User: The target is a YCII-related domain-containing protein from Actinomycetota: MPQAGKSHLVIMFTVGPDDVAEGDRIFASHGEFMKGHPREGDVALLGYSVSKGPELSNPMDANSEPTGNTTFVVDEYYESPAGITRHWQDTTENWPEMSSSAPAWFAKATIVTLHNGTVVQAL

The starting binder is a nanobody: QVQLQESGGGLVQAGGSLRLSCAASRSDGVFLVANWYRQPPGMQRELVATITSDGSTNYADSVKGRFTISRDRARNTVYLQMNSLKPEDTGVYYCNAAILRYGSLLPEEYWGQGTQVTVSS

Predicted starting complex, target first:
Amino acid sequence: MPQAGKSHLVIMFTVGPDDVAEGDRIFASHGEFMKGHPREGDVALLGYSVSKGPELSNPMDANSEPTGNTTFVVDEYYESPAGITRHWQDTTENWPEMSSSAPAWFAKATIVTLHNGTVVQAL
Amino acid sequence: QVQLQESGGGLVQAGGSLRLSCAASRSDGVFLVANWYRQPPGMQRELVATITSDGSTNYADSVKGRFTISRDRARNTVYLQMNSLKPEDTGVYYCNAAILRYGSLLPEEYWGQGTQVTVSS
């Protein structure tokens, strides 16, 4: 569970309609891969989710028109920054998609990141 | 910045062997694809061998059966074992790699400086 002071990695990927199905496949694979991350100790994964939804034409207006693009949001909470470091080692070395089709898909996306977040408010 | 460290070139008699090495620091990331190219004197650079992260290999017809590309993940090093060398194998050999740095979402391409291989008759 996220708590103030814990580490947070967020990556948002926005892709066009022709690339949504591949995103679905990639993140299904990523979800299975993440099951191998330790859940205890200073590297522990505390929470993980991938959400998706329509990109809106005005990010300041929740009722604005969809653009036709889809945003995927990857949320990962860790006990400490060591968890984020371990995540990148594991992903780079051992996630099969990272050495095959994932980078090509990433290159098609508009990406926003919080690589090294610290939780400042939590309930 | 990633630097590829090539070694193993030199002068060898026809029929001999050499082993080229191409290393990156483990802290830099991992090889996703590594290639050896060669540039014979007065000619264009040509692809010699490829190895992908899953271990799959591919070779130019001119070297099949004589050259072997391999990888040592622990040393973050790619090798080209060159056996039964011929004068036609003479040239500058270049390591080329797509490396995925830790924390990066995209691999980047890197080239080594080249190492001379000279095969005397």
């Amino acid at each position: 569970m996220p708590q103030a002071g814990k580490s947070h990695l967020v990556i948002m990927f926005t892709v066009g309609p022709d690339d949504v199905a591949e995103g679905d496949r990639i993140f299904a694979s990523h979800g299975e891969f993440m099951k191998g991350h330790p859940r205890e100790g200073d590297v522990a994964l505390l929470g993980y989710s991938v959400s998706k939804g329509p990109e809106l034409s005005n990010p300041m207006d929740a009722n604005s028109e969809p653009t036709g693009n889809t945003t995927f949001v990857v949320d990962e909470y860790y006990e400490s920054p060591a968890g984020i470091t371990r995540h990148w080692q594991d992903t780079t070395e051992n996630w099969p998609e990272m050495s095959s089709s994932a980078p090509a898909w990433f290159a098609k996306a508009t990406i926003v990141t919080l690589h090294n977040g610290t939780v400042v408010q939590a309930l | 910045q990633v630097q590829l460290q090539e070694s193993g070139g030199g002068l060898v008699q026809a029929g001999g062997s050499l082993r080229l090495s191409c290393a990156a620091s483990r802290s830099d990331g991992v090889f996703l694809v590594a290639n050896w190219y060669r540039q014979p004197p007065g000619m264009q650079r040509e692809l010699v061998a490829t190895i992908t992260s899953d271990g799959s290999t591919n070779y130019a017809d001119s070297v099949k059966g004589r050259f072997t590309i391999s990888r040592d993940r622990a040393r973050n090093t790619v090798y080209l074992q060159m056996n039964s060398l011929k004068p036609e194998d003479t040239g500058v050999y270049y390591c080329n790699a797509a490396i995925l740095r830790y924390g990066s979402l995209l691999p980047e391409e890197y080239w080594g400086q080249g190492t001379q291989v000279t095969v005397s008759s």

Where do they meet?

Expert: Mostly along the target's helices, from W88 to A107, with strand residues I11, F13 and I111 alongside. The binder approaches with CDR3 and part of CDR1, numbered sequentially along its chain. All structures and outcomes here are computed, not measured.

User: Does L100→Y/L105→G help or hurt binding?

Expert: It is predicted to hurt badly. In CDR3, L100 rests on the target's T92 and M98, while L105 nestles among its I11, F13, W88, F106 and I111. The mutant finds no reliable pose. Glycine would leave that hydrophobic pocket empty, though the tyrosine may share the blame.

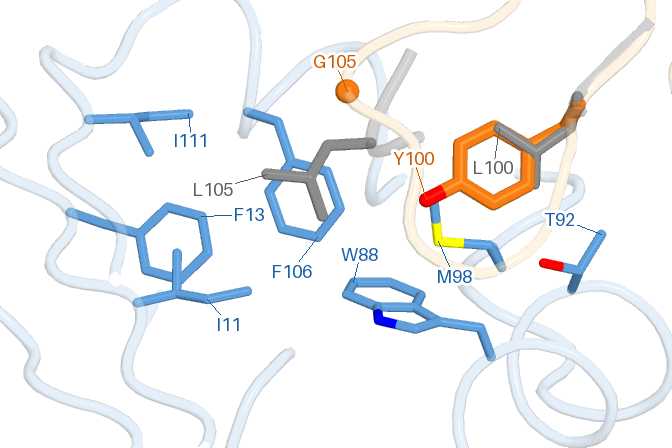
L100→Y/L105→G overlaid on the earlier pose near target W88, M98 and F106, with old side chains gray, new ones orange and target residues blue. In every panel, a dashed line is a polar contact in that particular model; the text follows the consensus of the predictions, so the two can differ.

User: Would L32→W/P107→L be preferred over the incumbent, our best design so far?

Expert: No, the incumbent is predicted to bind better. In CDR1, W32 keeps leucine's contact with target S99, adds S100 and hydrogen-bonds to M98's backbone. L107 meets target P103 as proline did, but neighboring L106 loses target P103 and A107. Removing proline may loosen CDR3.

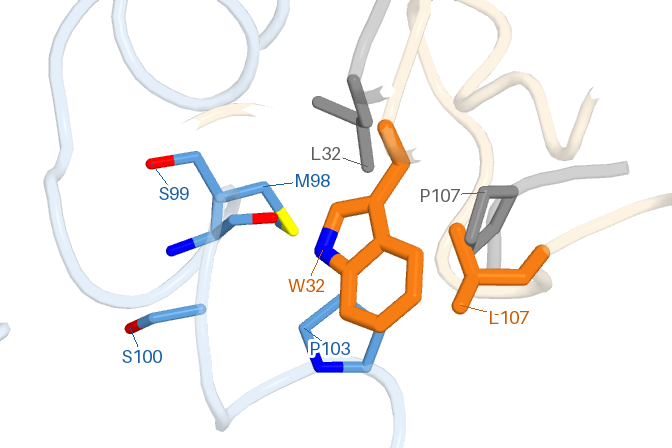
L32→W/P107→L beside target M98, S99, S100 and P103.

User: Would I regret ordering S53→N/L100→I?

Expert: Not really; predicted binding is about unchanged. CDR2 position 53 still only grazes target S99, and isoleucine, equally hydrophobic, keeps leucine's contacts with target T92 and M98. The binder's V30 also reaches target E93, without evident benefit.

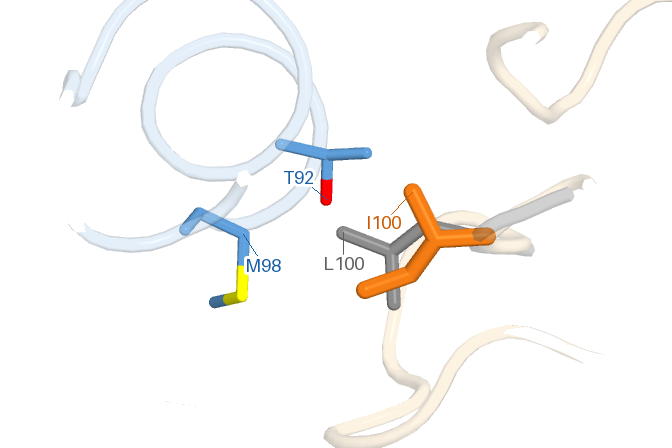
L100→I beside target T92 and M98.

User: Does R101→S/Y102→R help or hurt?

Expert: It hurts severely in the prediction. The binder's R101 only brushes target T92, but Y102 lies across target Q89, T92 and E93, hydrogen-bonding to E93. No convincing complex forms. Arginine might complement glutamate's charge, but probably cannot replace a flat ring against the helix.

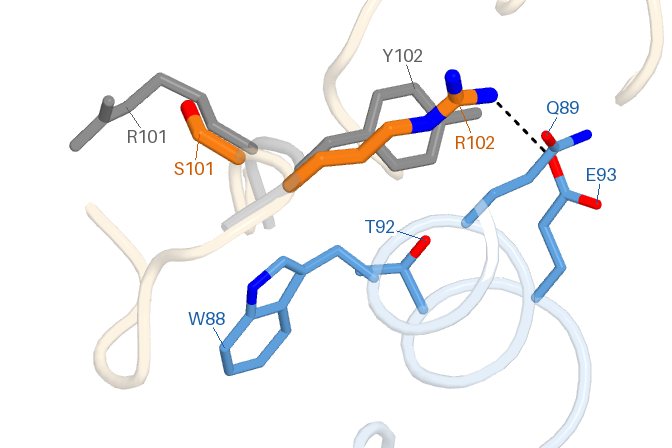
R101→S/Y102→R near target W88, Q89, T92 and E93.

User: Is R101→G/L105→G preferable to the incumbent?

Expert: No, modelled binding is far weaker, with no settled pose. The binder gives up a glancing contact with target T92 and the leucine in the W88 pocket. Two glycines probably also make CDR3 floppier.

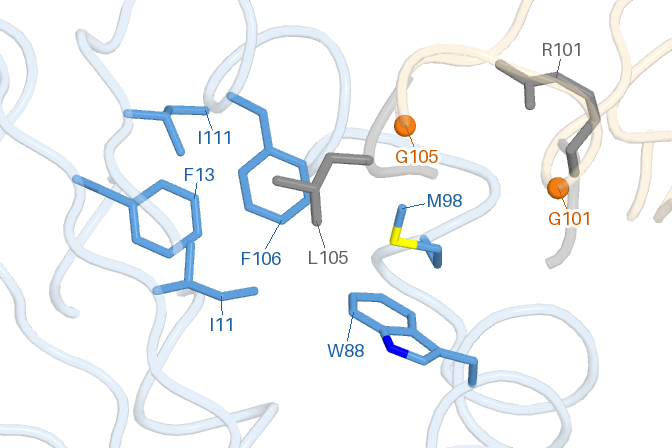
R101→G/L105→G overlaid on the earlier pose near target I11, F13, W88 and F106.

User: Would I regret L100→V/Y102→W?

Expert: Probably; predicted binding falls sharply and the pose becomes uncertain. Valine has less reach toward target M98, and tryptophan is bulkier than tyrosine and lacks its hydroxyl for bonding to target E93. Either could be responsible.

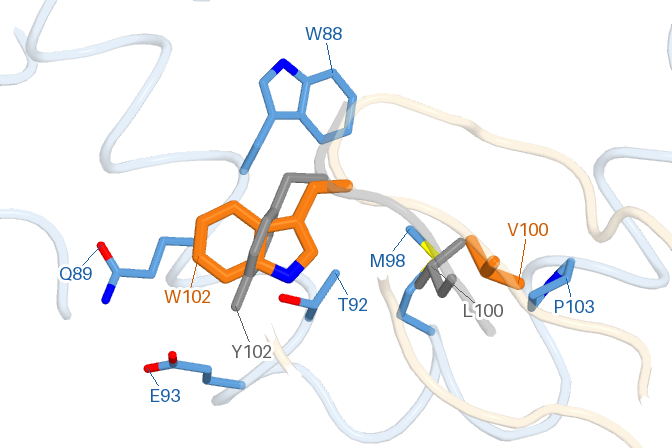
L100→V/Y102→W near target Q89, T92, E93 and M98.

User: Is L106→G/E108→Y a help or a hindrance?

Expert: A hindrance to predicted binding. CDR3's L106 covers target P103 and A107, whereas glycine merely skims M98 and P103. Binder position 108 makes no consistent contact either way, so lost hydrophobic packing is the likelier cause.

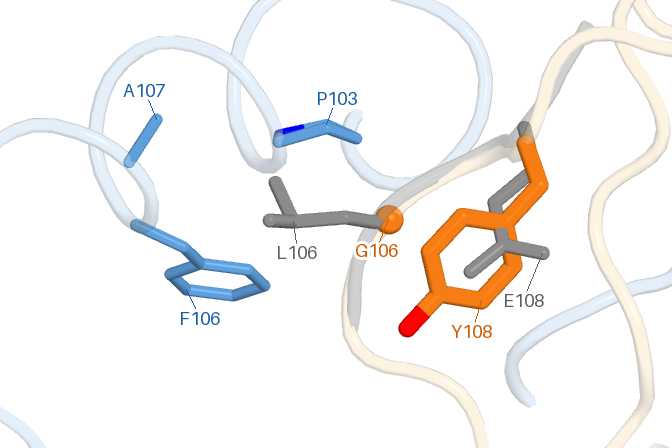
L106→G/E108→Y near target P103, F106 and A107.

User: Would G103→Y/L106→W beat the incumbent?

Expert: No, it is expected to bind far worse. CDR3's G103 passes lightly by target W88, T92 and H115, and L106 sits on target P103 and A107. With both enlarged, no credible pose emerges, perhaps because the rings crowd the interface.

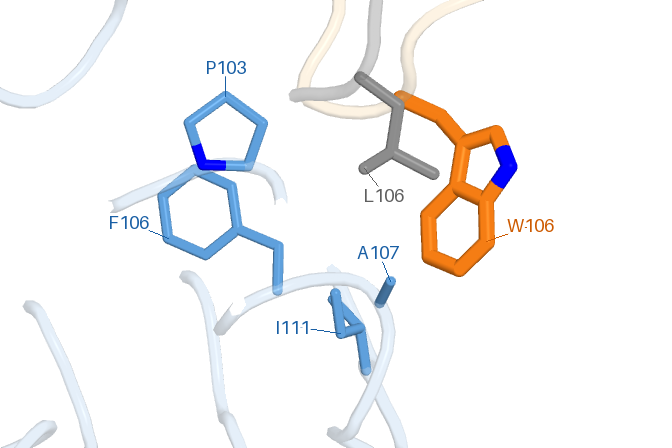
L106→W near target P103, F106, A107 and I111.

User: Is V30→I/L100→F an order I'd regret?

Expert: Probably; computed binding gets worse. CDR1's I30 meets target T92 as valine did, and F100 keeps target T92 and M98 while adding P103. The contacts don't explain the decline.

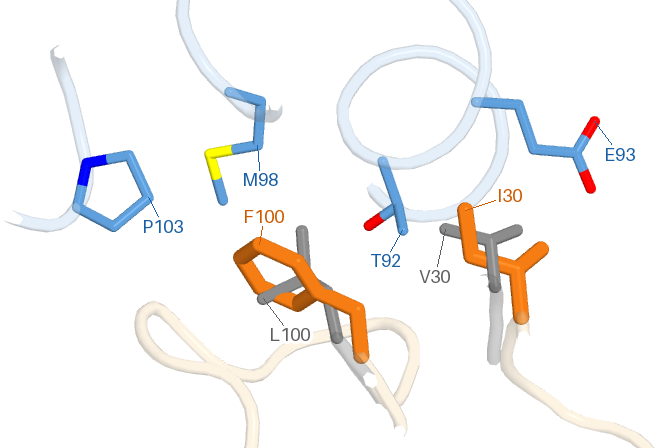
V30→I/L100→F beside target T92, E93, M98 and P103.

User: Does G29→V/S104→A hurt or help?

Expert: It helps predicted binding and becomes the incumbent. CDR1 position 29 has no lasting target contact before or after. In CDR3, serine brushes target W88 and M98, alanine only M98. The binder's V30 gains target E93, but that also happens with S53→N/L100→I, which brings no gain. Subtler loop shaping is a possible explanation.

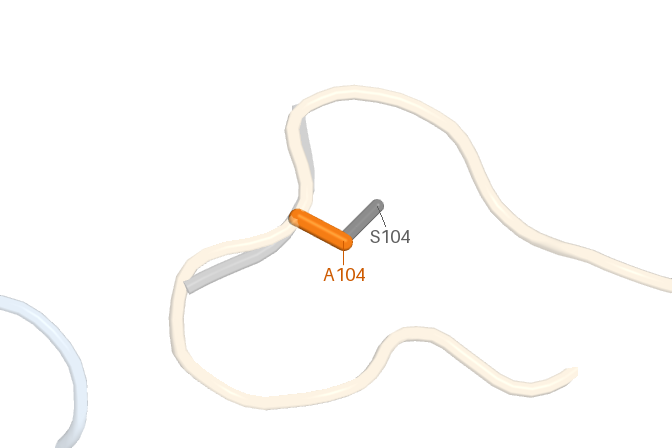
S104→A, with no target residue close enough to draw.

User: Would R101→P/Y102→W be preferred over this new incumbent?

Expert: No, predicted binding is much poorer, and no dependable pose remains. The binder's R101 just touches target T92, while Y102 now spans target W88, Q89, T92 and E93, still hydrogen-bonded to E93. Tryptophan may fit that surface badly, or proline may distort the loop.

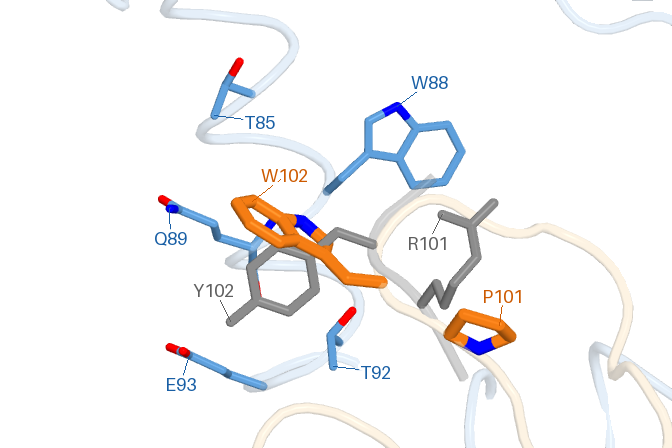
R101→P/Y102→W near target W88, Q89, T92 and E93.

User: Would I be sorry to order Y102→T/L106→Y?

Expert: Probably; modelled binding drops steeply, leaving no clear pose. Threonine has a hydroxyl but seems too short to replace tyrosine at target E93, and the new tyrosine may be too bulky for leucine's place on target P103 and A107.

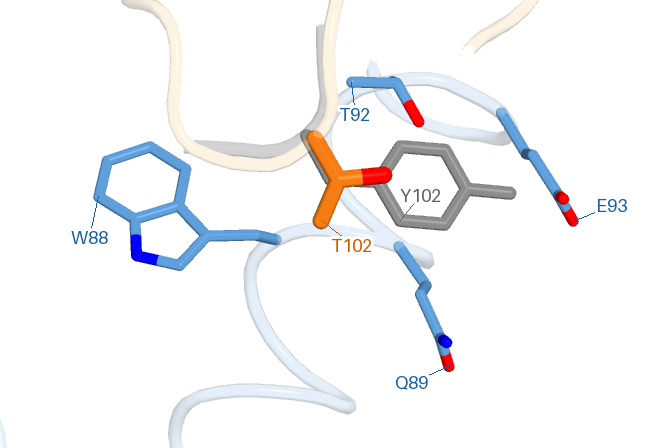
Y102→T near target W88, Q89, T92 and E93.

User: Does L32→F/S53→K help or hurt?

Expert: It helps in the prediction, and both mutations carry forward. F32 extends leucine's contact with target S99 to S100 and P103. Where serine hardly reaches target S99, K53 packs against it and hydrogen-bonds to both S99 and target T92's backbone. A broader ring and a long hydrogen-bond donor plausibly suit this surface, though their contributions can't be separated.

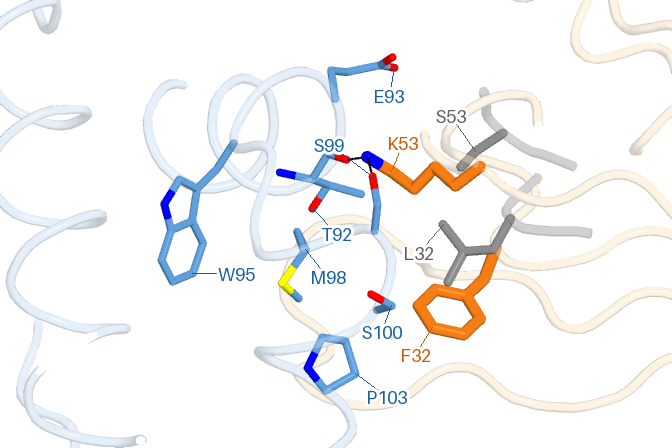
L32→F/S53→K beside target T92, S99, S100 and P103.

User: Is F32→D/L100→I preferable to that incumbent?

Expert: No, it is predicted to bind far worse and has no trustworthy pose. The binder's L100 now rests only on target M98, and isoleucine is tolerated there in the starting design. That points to aspartate, which puts a small charged group where a ring covers target S99, S100 and P103.

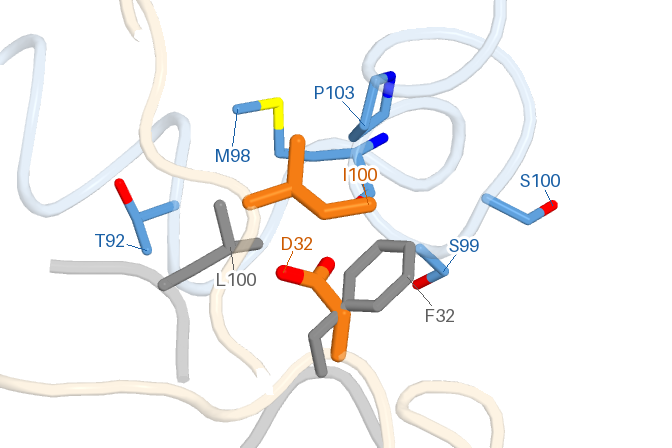
F32→D/L100→I overlaid on the earlier pose near target M98, S99, S100 and P103.

User: Would I regret V30→K/D54→H?

Expert: Probably; expected binding weakens. K30 keeps valine's contact with target T92, loses E93 and hydrogen-bonds to S99. CDR2 position 54 only grazes target S99 either way. Meanwhile, F32 loses target S100, and K53 loses its bond to target T92's backbone, suggesting that the new lysine disturbs its neighbors.

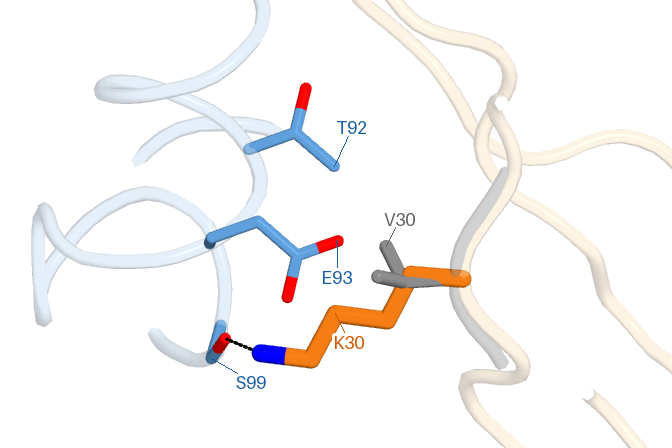
V30→K beside target T92, E93 and S99.

User: Does Y102→R/L105→F hurt or help?

Expert: It hurts predicted binding greatly, leaving the placement unresolved. The binder loses tyrosine's packing and hydrogen bond at target E93, and phenylalanine may not fit leucine's space among target W88, F106 and I111.

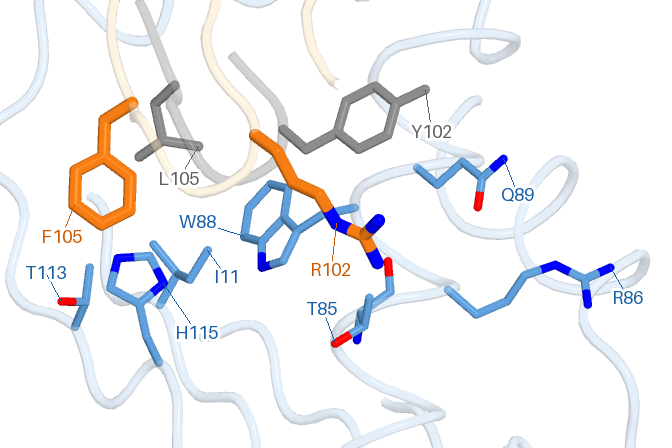
Y102→R/L105→F overlaid on the earlier pose near target I11, W88 and Q89.

User: Would Y102→R/L105→Y be preferred over the incumbent?

Expert: No, computed binding is far weaker, again without a firm pose. The same contacts are at stake, and Y105 would bring a polar hydroxyl into a hydrophobic pocket. Since both mutants carry R102, neither shows whether a ring at binder position 105 is harmful alone.

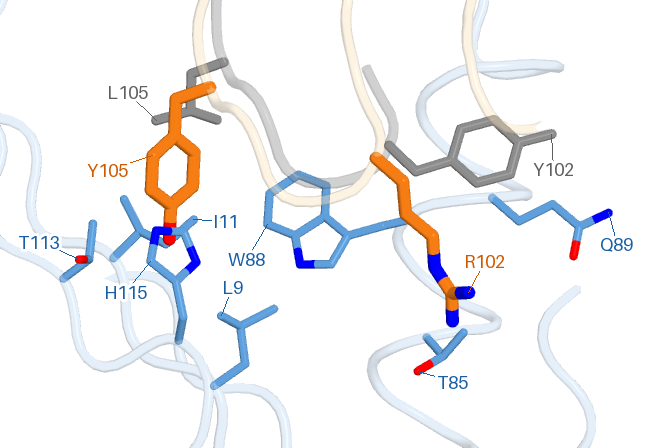
Y102→R/L105→Y overlaid on the earlier pose near target I11, W88 and Q89.

User: Which design is best overall?

Expert: The one carrying G29→V/L32→F/S53→K/S104→A: QVQLQESGGGLVQAGGSLRLSCAASRSDVVFFVANWYRQPPGMQRELVATITKDGSTNYADSVKGRFTISRDRARNTVYLQMNSLKPEDTGVYYCNAAILRYGALLPEEYWGQGTQVTVSS

It is predicted to bind far better than the start, with moderate confidence in the interface.

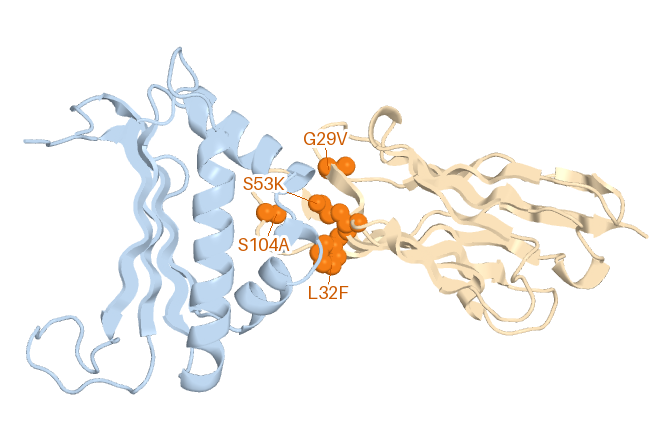
The final complex, with the target pale blue, the binder pale orange and the changed side chains as orange spheres.

User: So what does this target want from a binder?

Expert: The predictions favor keeping the CDR3 core: L105 against target W88, F106 and I111; L106 on target P103 and A107; Y102 along target Q89, T92 and E93, with its hydrogen bond; and a medium aliphatic residue at 100, leucine or perhaps isoleucine, on target M98.

Around that core, they favor compact V30 on target T92 and E93, and F32 over target S99, S100 and P103, paired with K53 bonding to target S99 and T92's backbone. V29 and A104 are favored together, for unclear reasons.

They argue against replacing Y102, putting glycine or large rings at binder positions 105 and 106, enlarging 100 to a ring, or adding charge at 30 or 32. Every mutant carries two mutations, so these single-position lessons remain inferences.